The target is MOB-like protein phocein, a member of the MOB family of adaptor proteins. The site combines a stretch of loops, rich in aromatic and aliphatic side chains, with a neighbouring helical surface carrying several positive charges.

Target sequence: MDSTLAVQQYIQQNIRADCSNIDKILEPPEGQDEGVWKYEHLRQFCLELNGLAVKLQSECHPDTCTQMTATEQWIFLCAAHKTPKECPAIDYTRHTLDGAACLLNSNKYFPSRVSIKGSSVAKLGSVCRRIYRIFSHAYFHHRQIFDEYENETFLCHRFTKFVMKYNLMSKDNLIVPILEEEVQNSVSGESEA

Starting nanobody: QVQLVESGGGLVQAGGSLRLSCAASGRTSDIYQMGWFRQAPGKERESVAAIRWISGITHYADSVKGRFTISRDNSKNTVYLQMNSLKPEDTAVYYCAASDAVGPLSSPLYVYWGQGTQVTVSS

Co-folded model of the target and the binder:
Amino acid sequence: MDSTLAVQQYIQQNIRADCSNIDKILEPPEGQDEGVWKYEHLRQFCLELNGLAVKLQSECHPDTCTQMTATEQWIFLCAAHKTPKECPAIDYTRHTLDGAACLLNSNKYFPSRVSIKGSSVAKLGSVCRRIYRIFSHAYFHHRQIFDEYENETFLCHRFTKFVMKYNLMSKDNLIVPILEEEVQNSVSGESEA
Amino acid sequence: QVQLVESGGGLVQAGGSLRLSCAASGRTSDIYQMGWFRQAPGKERESVAAIRWISGITHYADSVKGRFTISRDNSKNTVYLQMNSLKPEDTAVYYCAASDAVGPLSSPLYVYWGQGTQVTVSS
């Protein structure tokens, strides 16, 4: 597939057809460059995560959700500043999505529609870890919003399968139990002392 | 993107001391917390100590409190584990780990891992 616009439209068409058919959505067409495929899926995840961010605004306020956390014990620091900063969760969410969009639109890191450099692959993993925290925060602190959005979109489910398929995140770091039979043997570290 | 290299392991008699070092290189601006883990043969890997990179706040496992001290040198991108009053049960491979989040002693959120260094405490 010779155009990122064509790949983007292909992915969006499969999502519109049946967002619950994750295996079909994640199956690249014959001859599809894997780097372009990963890139366009990640762009699509960022676009759909804006929808979750909008819904989170109804509950995730700076004065009550003063830190970005998943389980109460871990604090995620916002990288949108000169030094890492403890932003309120909704600000972290917006800064992270804006930063991901900026990076993914950069010709410096993604100059080719056919392939992606090895250093750009490492940046995809970092982007995935940072945006995953949006799912984690919603699941642990805004569960009703998370469940409602997930039931409509299967977004966290698809993201989790995506990062596992392409080894973009360690299974140990996927702390939302969205794929229970596939995730249940993962992580001893969730029990914190 | 981040590489962690441990050093300082070895053989020591019970009651002795060792100092482990872990040098970070690469994109070290992503490191907000570092920790030490250990794994004895046939056992699960367990957390030993952690330090928040900017604030210097430390945490220790109960089994090593008072005997081990974690510290850092930000100018060298290096974390240390001073191990005193060593016991045979401290025998393990010690791993350095780093995270782009801050939190309690043990967590699934450590992203970068070193290759490990062997510590053997003879009785």

Numbering runs sequentially along each chain, without an antibody numbering scheme. The nanobody's CDR3 lies across the target's Trp74, Ile75 and Phe76 and reaches its helical Arg129 and Arg133, while CDR1 touches the target's Leu77 and Pro84. All structures and outcomes here come from computation, with nothing measured at the bench.

Every swap is in the nanobody. Each variant is built on and compared with the reference, the best design up to that point.

## Positions 30, 102 and 108

What does Asp30Glu/Val102Tyr/Pro108Arg do? In CDR1, Asp30 grazes the target's Arg130. In CDR3, Val102 packs on the target's Ile75 and pairs with its backbone, while Pro108 only brushes the area around the target's Asp172.

The trio is predicted to strengthen binding and becomes the reference. Glu30 forms a salt bridge with the target's Arg129, and Tyr102 keeps the backbone bond while resting on Leu77. Arg108 hydrogen-bonds to the target's Asp172 backbone and, through its own backbone, to Asn173, and packs on Ile175. Longer reach may help, though no swap can be credited individually.

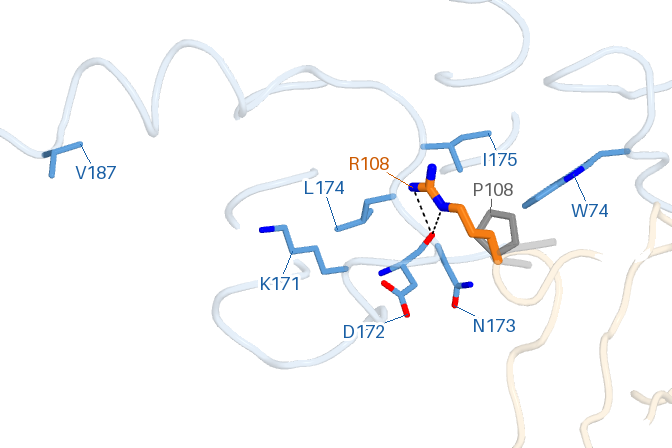
Pro108Arg near the target's Asp172, Asn173 and Ile175, with the old side chain gray, the new one orange and target residues blue. The close-ups each come from a single predicted structure, whose polar contacts are dashed; some don't hold up in repeat predictions, and the text doesn't count them.

## Position 32

How does Tyr32Ser fare, given that this CDR1 ring lies against the target's Leu77 and Pro84?

Predicted binding is weaker, so Tyr32 stays. Serine still touches Leu77 but loses Pro84, suggesting that it takes a broad side chain to cover both nonpolar residues.

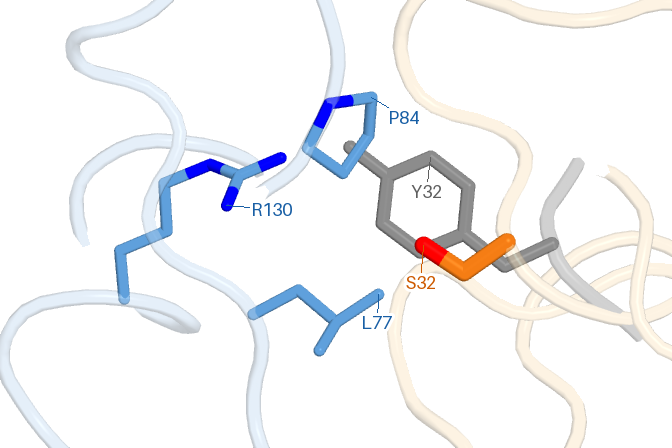
Tyr32Ser with the target's Leu77, Pro84 and Arg130.

## Positions 102 and 104

What happens with Tyr102Val/Pro104Gly? Tyr102 contacts the target's Ile75 backbone and Leu77, and Pro104 sits against its Gln73 and Trp74.

The pair is predicted to be neutral, and the reference stands. Val102 loses Leu77 but retains the backbone bond. Gly104 trades packing for a backbone bond to Gln73, and the nanobody's Asp100 gains a salt bridge with the target's Arg130. Gains and losses may roughly cancel.

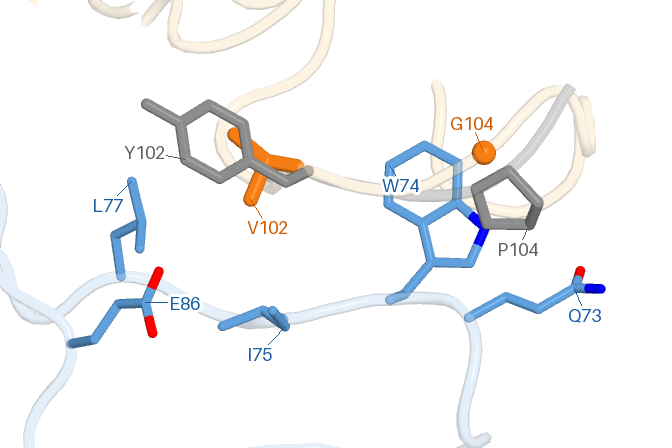
Tyr102Val/Pro104Gly with the target's Gln73, Trp74, Ile75 and Leu77.

## Position 103

What is the effect of Gly103Tyr, at a CDR3 position that only skims the target's Gln73 and Trp74?

It is predicted to impair binding severely and is dropped. The complex cannot be modelled reliably, so there are no new contacts to read. The ring may lack room, or the loop may need a backbone shape that glycine adopts most easily.

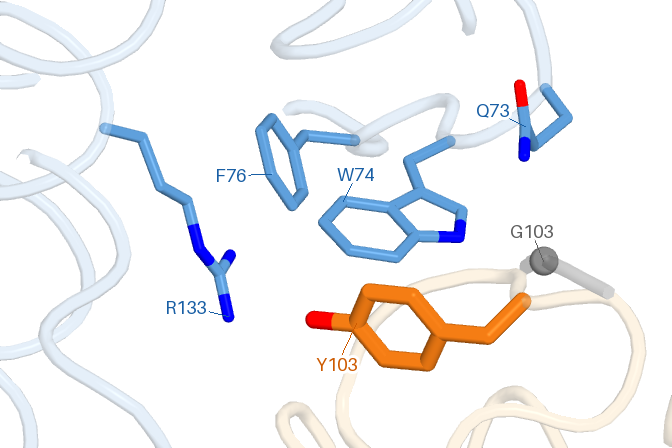
Gly103Tyr with the target's Gln73, Trp74 and Phe76.

## Positions 108 and 111

How does CDR3 respond to Arg108Pro/Val111Pro? Arg108 engages the target's Asp172, Asn173 and Ile175, and Val111 leans on its Arg129.

Predicted affinity decreases sharply, no dependable binding geometry emerges, and the reference is unchanged. Proline restricts the backbone and lacks an amide hydrogen to donate. The starting design accommodates Pro108, so Pro111 is the likelier source of trouble.

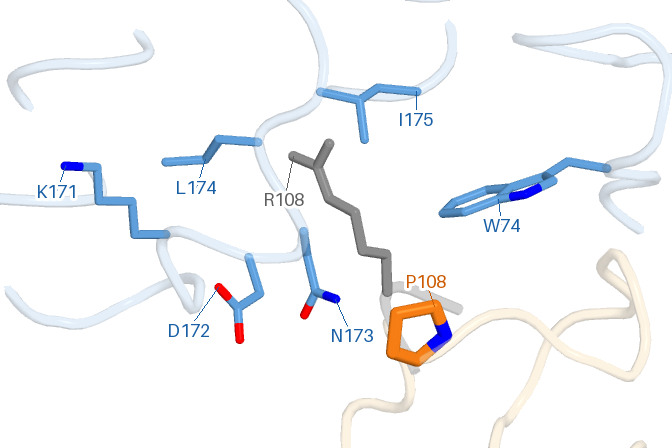
Arg108Pro near the target's Asp172, Asn173 and Ile175, with the variant laid onto the earlier design's pose.

## Position 106

Does Ser106Asp matter, when this CDR3 serine has no consistent contact with the target?

The swap is predicted to be beneficial and joins the reference. Asp106 packs against the target's Trp74, although the nanobody's Arg108 gives up its bond to the Asp172 backbone. Closer contact with the tryptophan plausibly explains the gain, and a negative charge may also suit the largely basic site.

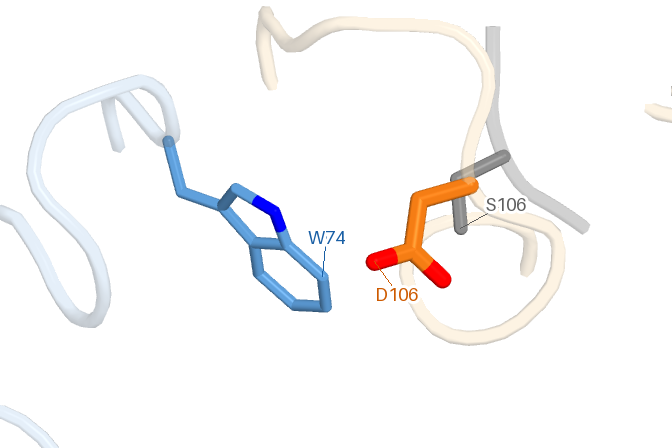
Ser106Asp beside the target's Trp74.

## Positions 101, 108 and 109

What comes of Ala101Ile/Arg108Thr/Leu109Phe? Ala101 packs on the target's Phe76 and Leu109 on its Trp74. Arg108 now touches the target's Trp74 and Ile175, keeping its backbone bond to Asn173.

Predicted binding is far weaker, and the variant, which has no trustworthy pose, is set aside. Larger residues at 101 and 109 could crowd the target's aromatic rings, while threonine lacks arginine's reach. These effects cannot be separated.

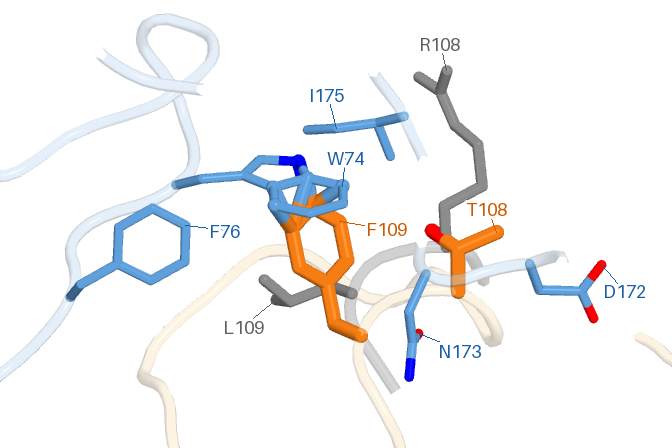
Arg108Thr/Leu109Phe with the target's Trp74, Phe76, Asn173 and Ile175.

## Positions 100, 102 and 112

Where does Asp100Ala/Tyr102Arg/Tyr112Phe lead? Asp100 forms salt bridges with the target's Arg129 and Arg133, Tyr112 hydrogen-bonds to that same Arg129, and Tyr102 lies along the target's Ile75 and Leu77.

The combination is predicted to be strongly deleterious and is discarded, with its placement on the target uncertain. It removes both a carboxylate and a hydroxyl that serve the arginines, and puts a charge beside a leucine. Any of these could contribute.

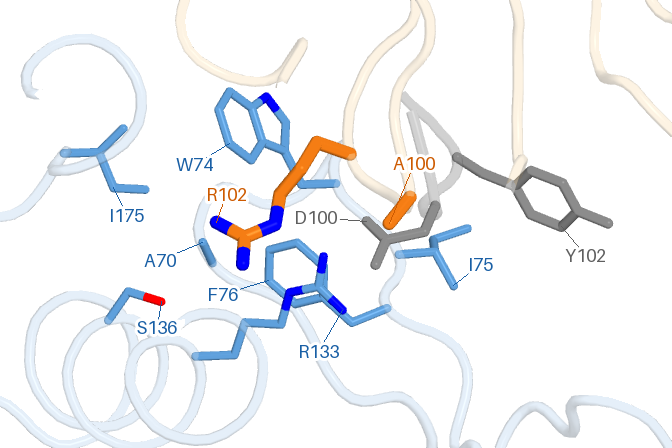
Tyr102Arg/Asp100Ala near the target's Ile75, Phe76 and Arg133, with the variant laid onto the earlier design's pose.

## Positions 52, 101 and 109

And what about Arg52Phe/Ala101Asp/Leu109Glu? Arg52, in CDR2, hardly reaches the target's Ile75, while Ala101 and Leu109 rest on its Phe76 and Trp74.

Predicted affinity decreases greatly, so none is kept. Without a credible modelled complex the cause is unclear, but carboxylates pressed against aromatic rings probably lose their water with little in return.

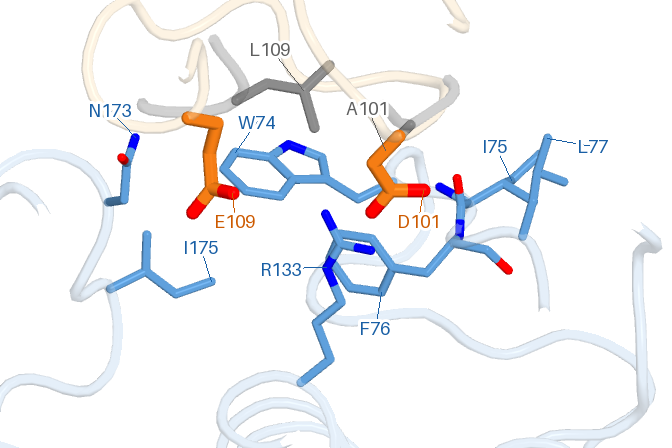
Ala101Asp/Leu109Glu near the target's Trp74 and Phe76, with the variant laid onto the earlier design's pose.

## Positions 32, 52 and 104

How does Tyr32Leu/Arg52Ser/Pro104His compare? Tyr32 spans the target's Leu77 and Pro84, Arg52 grazes its Ile75, and Pro104 packs on its Gln73 and Trp74.

This variant is predicted to weaken binding and is not retained. Leu32 misses Pro84, Ser52 makes no lasting contact, and His104 just brushes Gln73. The nanobody's Asp106 gains a hydrogen bond to the target's Trp74, and Leu109 gains packing on Phe76. The lost Pro84 contact echoes Tyr32Ser and may again be the cost.

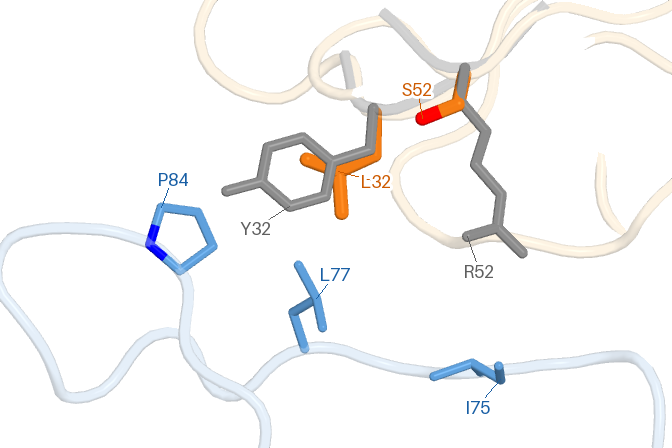
Tyr32Leu/Arg52Ser with the target's Ile75, Leu77 and Pro84.

## Positions 27, 30 and 52

What does Arg27Lys/Glu30Arg/Arg52Lys change? In CDR1, Arg27 sits near the target's similarly charged Lys123, and Glu30 pairs with its Arg129. Arg52 is at the fringe, by the target's Ile75.

Predicted binding is much weaker, and the reference holds. Neither new lysine keeps a regular contact. Arg30 hydrogen-bonds to the target's Ser126 but lies close to its Arg129 and Arg130. Turning a salt bridge into repulsion is the most likely explanation.

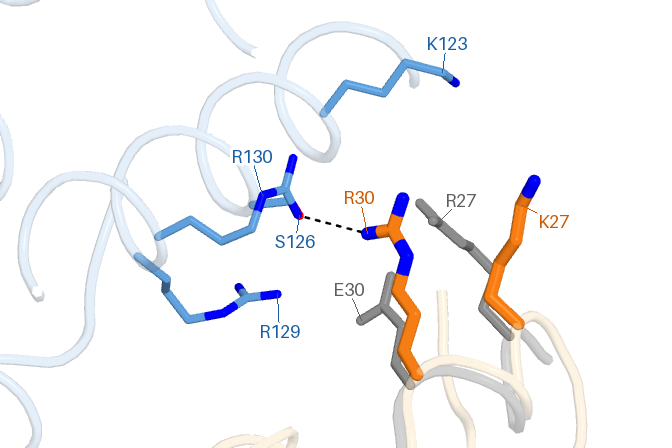
Glu30Arg/Arg27Lys with the target's Lys123, Ser126, Arg129 and Arg130.

## Positions 101, 102 and 108

What follows from Ala101Val/Tyr102Arg/Arg108Thr? The outgoing residues touch the target's Phe76, its Ile75 and Leu77, and its Trp74, Asn173 and Ile175, respectively.

The set is predicted to impair binding heavily and goes no further, again without a reliable pose. It repeats features of earlier setbacks: a branched residue at 101, arginine at 102 and threonine at 108. All are suspect, but none has been tested alone.

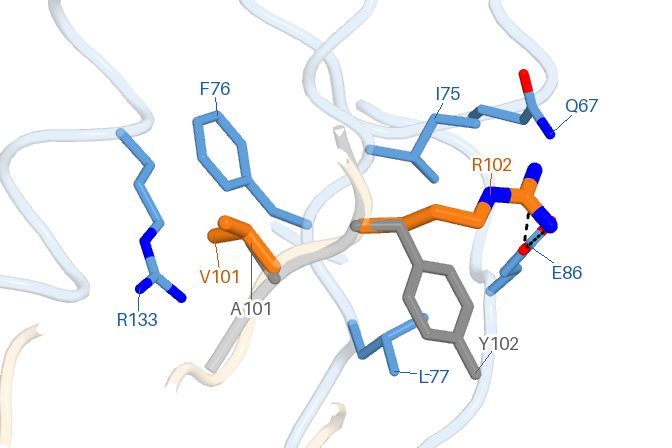
Tyr102Arg/Ala101Val with the target's Ile75, Phe76 and Leu77.

## Positions 52, 104 and 111

How does Arg52Val/Pro104Ala/Val111Pro turn out? Arg52 barely meets the target's Ile75, Pro104 lies on its Gln73 and Trp74, and Val111 packs on its Arg129.

Predicted affinity decreases steeply, and the swaps are left behind. Val52 has no stable contact, but Ala104 packs on Gln73 and bonds to its backbone, and both Pro111 and the nanobody's Tyr112 pack on Arg129. These contacts do not explain the drop. Both variants with Pro111 fare badly, which hints at backbone strain.

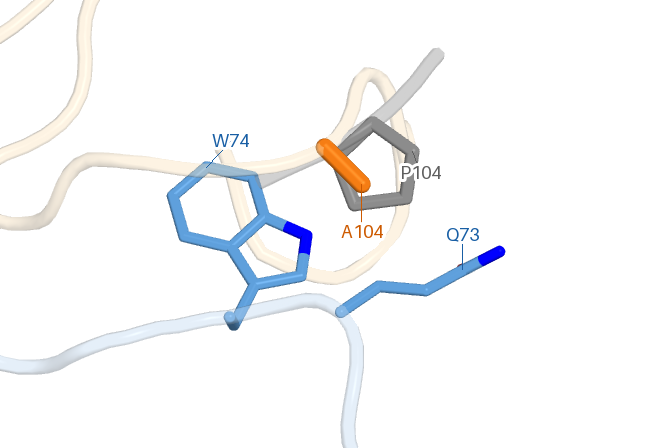
Pro104Ala with the target's Gln73 and Trp74.

## Position 104

What does Pro104Gly do by itself, removing the ring that sits against the target's Gln73 and Trp74?

Predicted binding is essentially unchanged, and the reference keeps its proline. Gly104 has no persistent contact, while the nanobody's Asp106 hydrogen-bonds to the target's Trp74 and Leu109 packs on Phe76. The proline's packing appears dispensable, perhaps because its neighbours compensate.

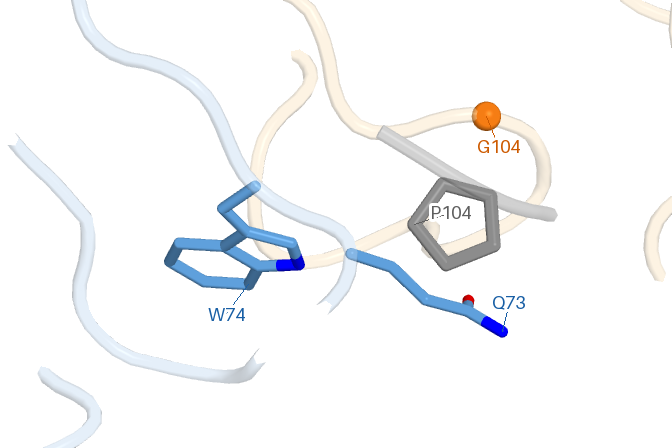
Pro104Gly with the target's Gln73 and Trp74.

## Positions 104 and 106

What is the result of Pro104Arg/Asp106Phe? Both outgoing residues pack on the target's Trp74, and Pro104 also on its Gln73.

The pair is predicted to be highly deleterious and is not adopted. Both new side chains only graze Trp74, although the nanobody's Arg108 recovers its bond to the target's Asp172 backbone. Phenylalanine may be too bulky, or too nonpolar, to settle where aspartate does.

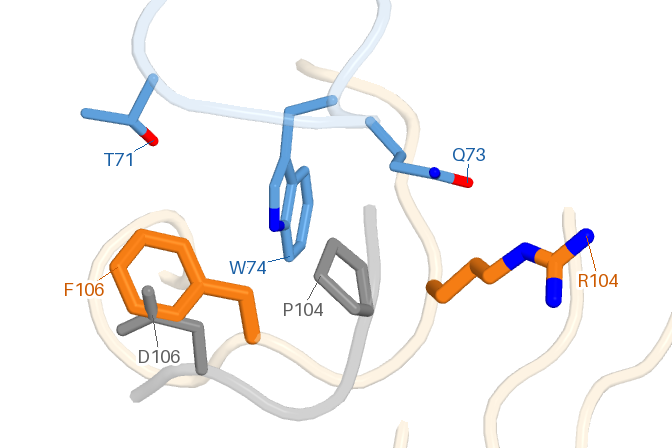
Asp106Phe/Pro104Arg with the target's Thr71, Gln73 and Trp74.

## Positions 102 and 104 again

How does Tyr102Ile/Pro104Arg behave? Tyr102 bonds to the target's Ile75 backbone and covers Leu77, while Pro104 contacts its Gln73 and Trp74.

The change is predicted to be neutral, leaving the reference in place. Ile102 preserves both of tyrosine's contacts, so an aromatic ring seems unnecessary. Arg104 scarcely touches Gln73 yet is tolerated, which points to Phe106 as the previous variant's main problem.

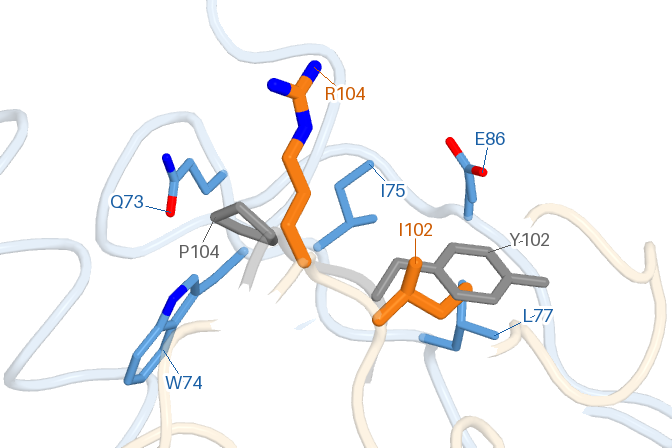
Tyr102Ile/Pro104Arg with the target's Gln73, Ile75 and Leu77.

## Positions 99 and 104

What does Ser99Ala/Pro104Gly bring? Ser99, in CDR3, has no steady partner on the target, and Pro104 rests on the target's Gln73 and Trp74.

The pair is predicted to improve binding and becomes the reference. Neither new residue holds a contact. Instead, the nanobody's Tyr32 and Asp106 gain hydrogen bonds to the target's Arg130 and Trp74, respectively, while its Tyr110 loses a backbone bond to Asn173. Since Pro104Gly alone is neutral, Ala99 probably matters, alone or with the glycine, perhaps by shifting how the loops sit.

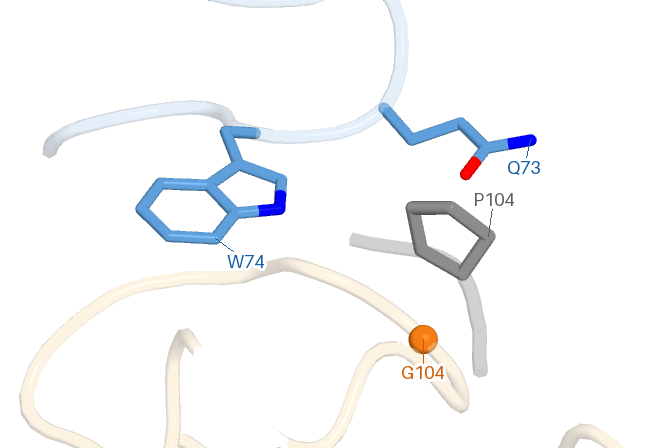
Pro104Gly beside the target's Gln73 and Trp74.

## What the target wants

The best design overall carries Asp30Glu/Ser99Ala/Val102Tyr/Pro104Gly/Ser106Asp/Pro108Arg. Its interface is modelled with confidence, and its predicted binding is much stronger than that of the starting nanobody.

Final sequence: QVQLVESGGGLVQAGGSLRLSCAASGRTSEIYQMGWFRQAPGKERESVAAIRWISGITHYADSVKGRFTISRDNSKNTVYLQMNSLKPEDTAVYYCAAADAYGGLDSRLYVYWGQGTQVTVSS

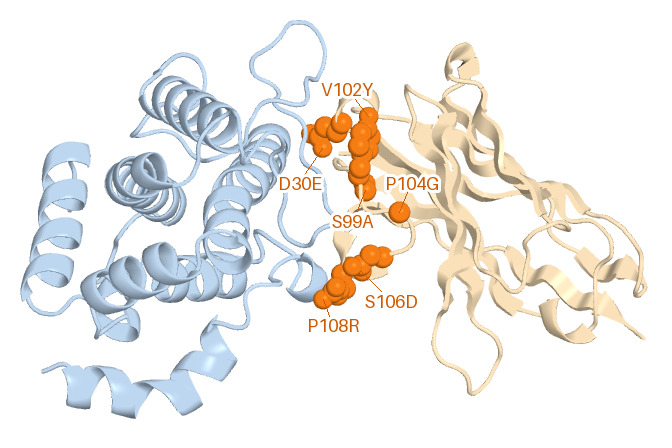
The final complex, with the target pale blue, the binder pale orange and side chains that differ from the start as orange spheres.

At the target's basic helix, the predictions favor acidic and hydrogen-bonding partners. The nanobody's Glu30 and Asp100 pair with Arg129, Asp100 also reaches Arg133, and Val111 and Tyr112 add packing and a hydrogen bond at Arg129.

Along the target's loops, they favor close, mostly nonpolar packing: the nanobody's Tyr32 across Leu77 and Pro84, a small Ala101 on Phe76, and Leu109 on Trp74. Position 102 accepts tyrosine, isoleucine or valine, each keeping the backbone bond to the target's Ile75. The nanobody's Asp106 and long Arg108 also flank Trp74. Alanine at 99 and glycine at 103 appear to help through loop shape, while 104 is permissive.

The clearest things to avoid are shrinking the nanobody's Tyr32 and putting a bulky ring at 103. With less certainty, because the swaps come in groups, the predictions also disfavor positive charge at 30 or 102, losing the acid at 100, larger or charged residues at 101 and 109, phenylalanine at 106, threonine at 108 and proline at 111.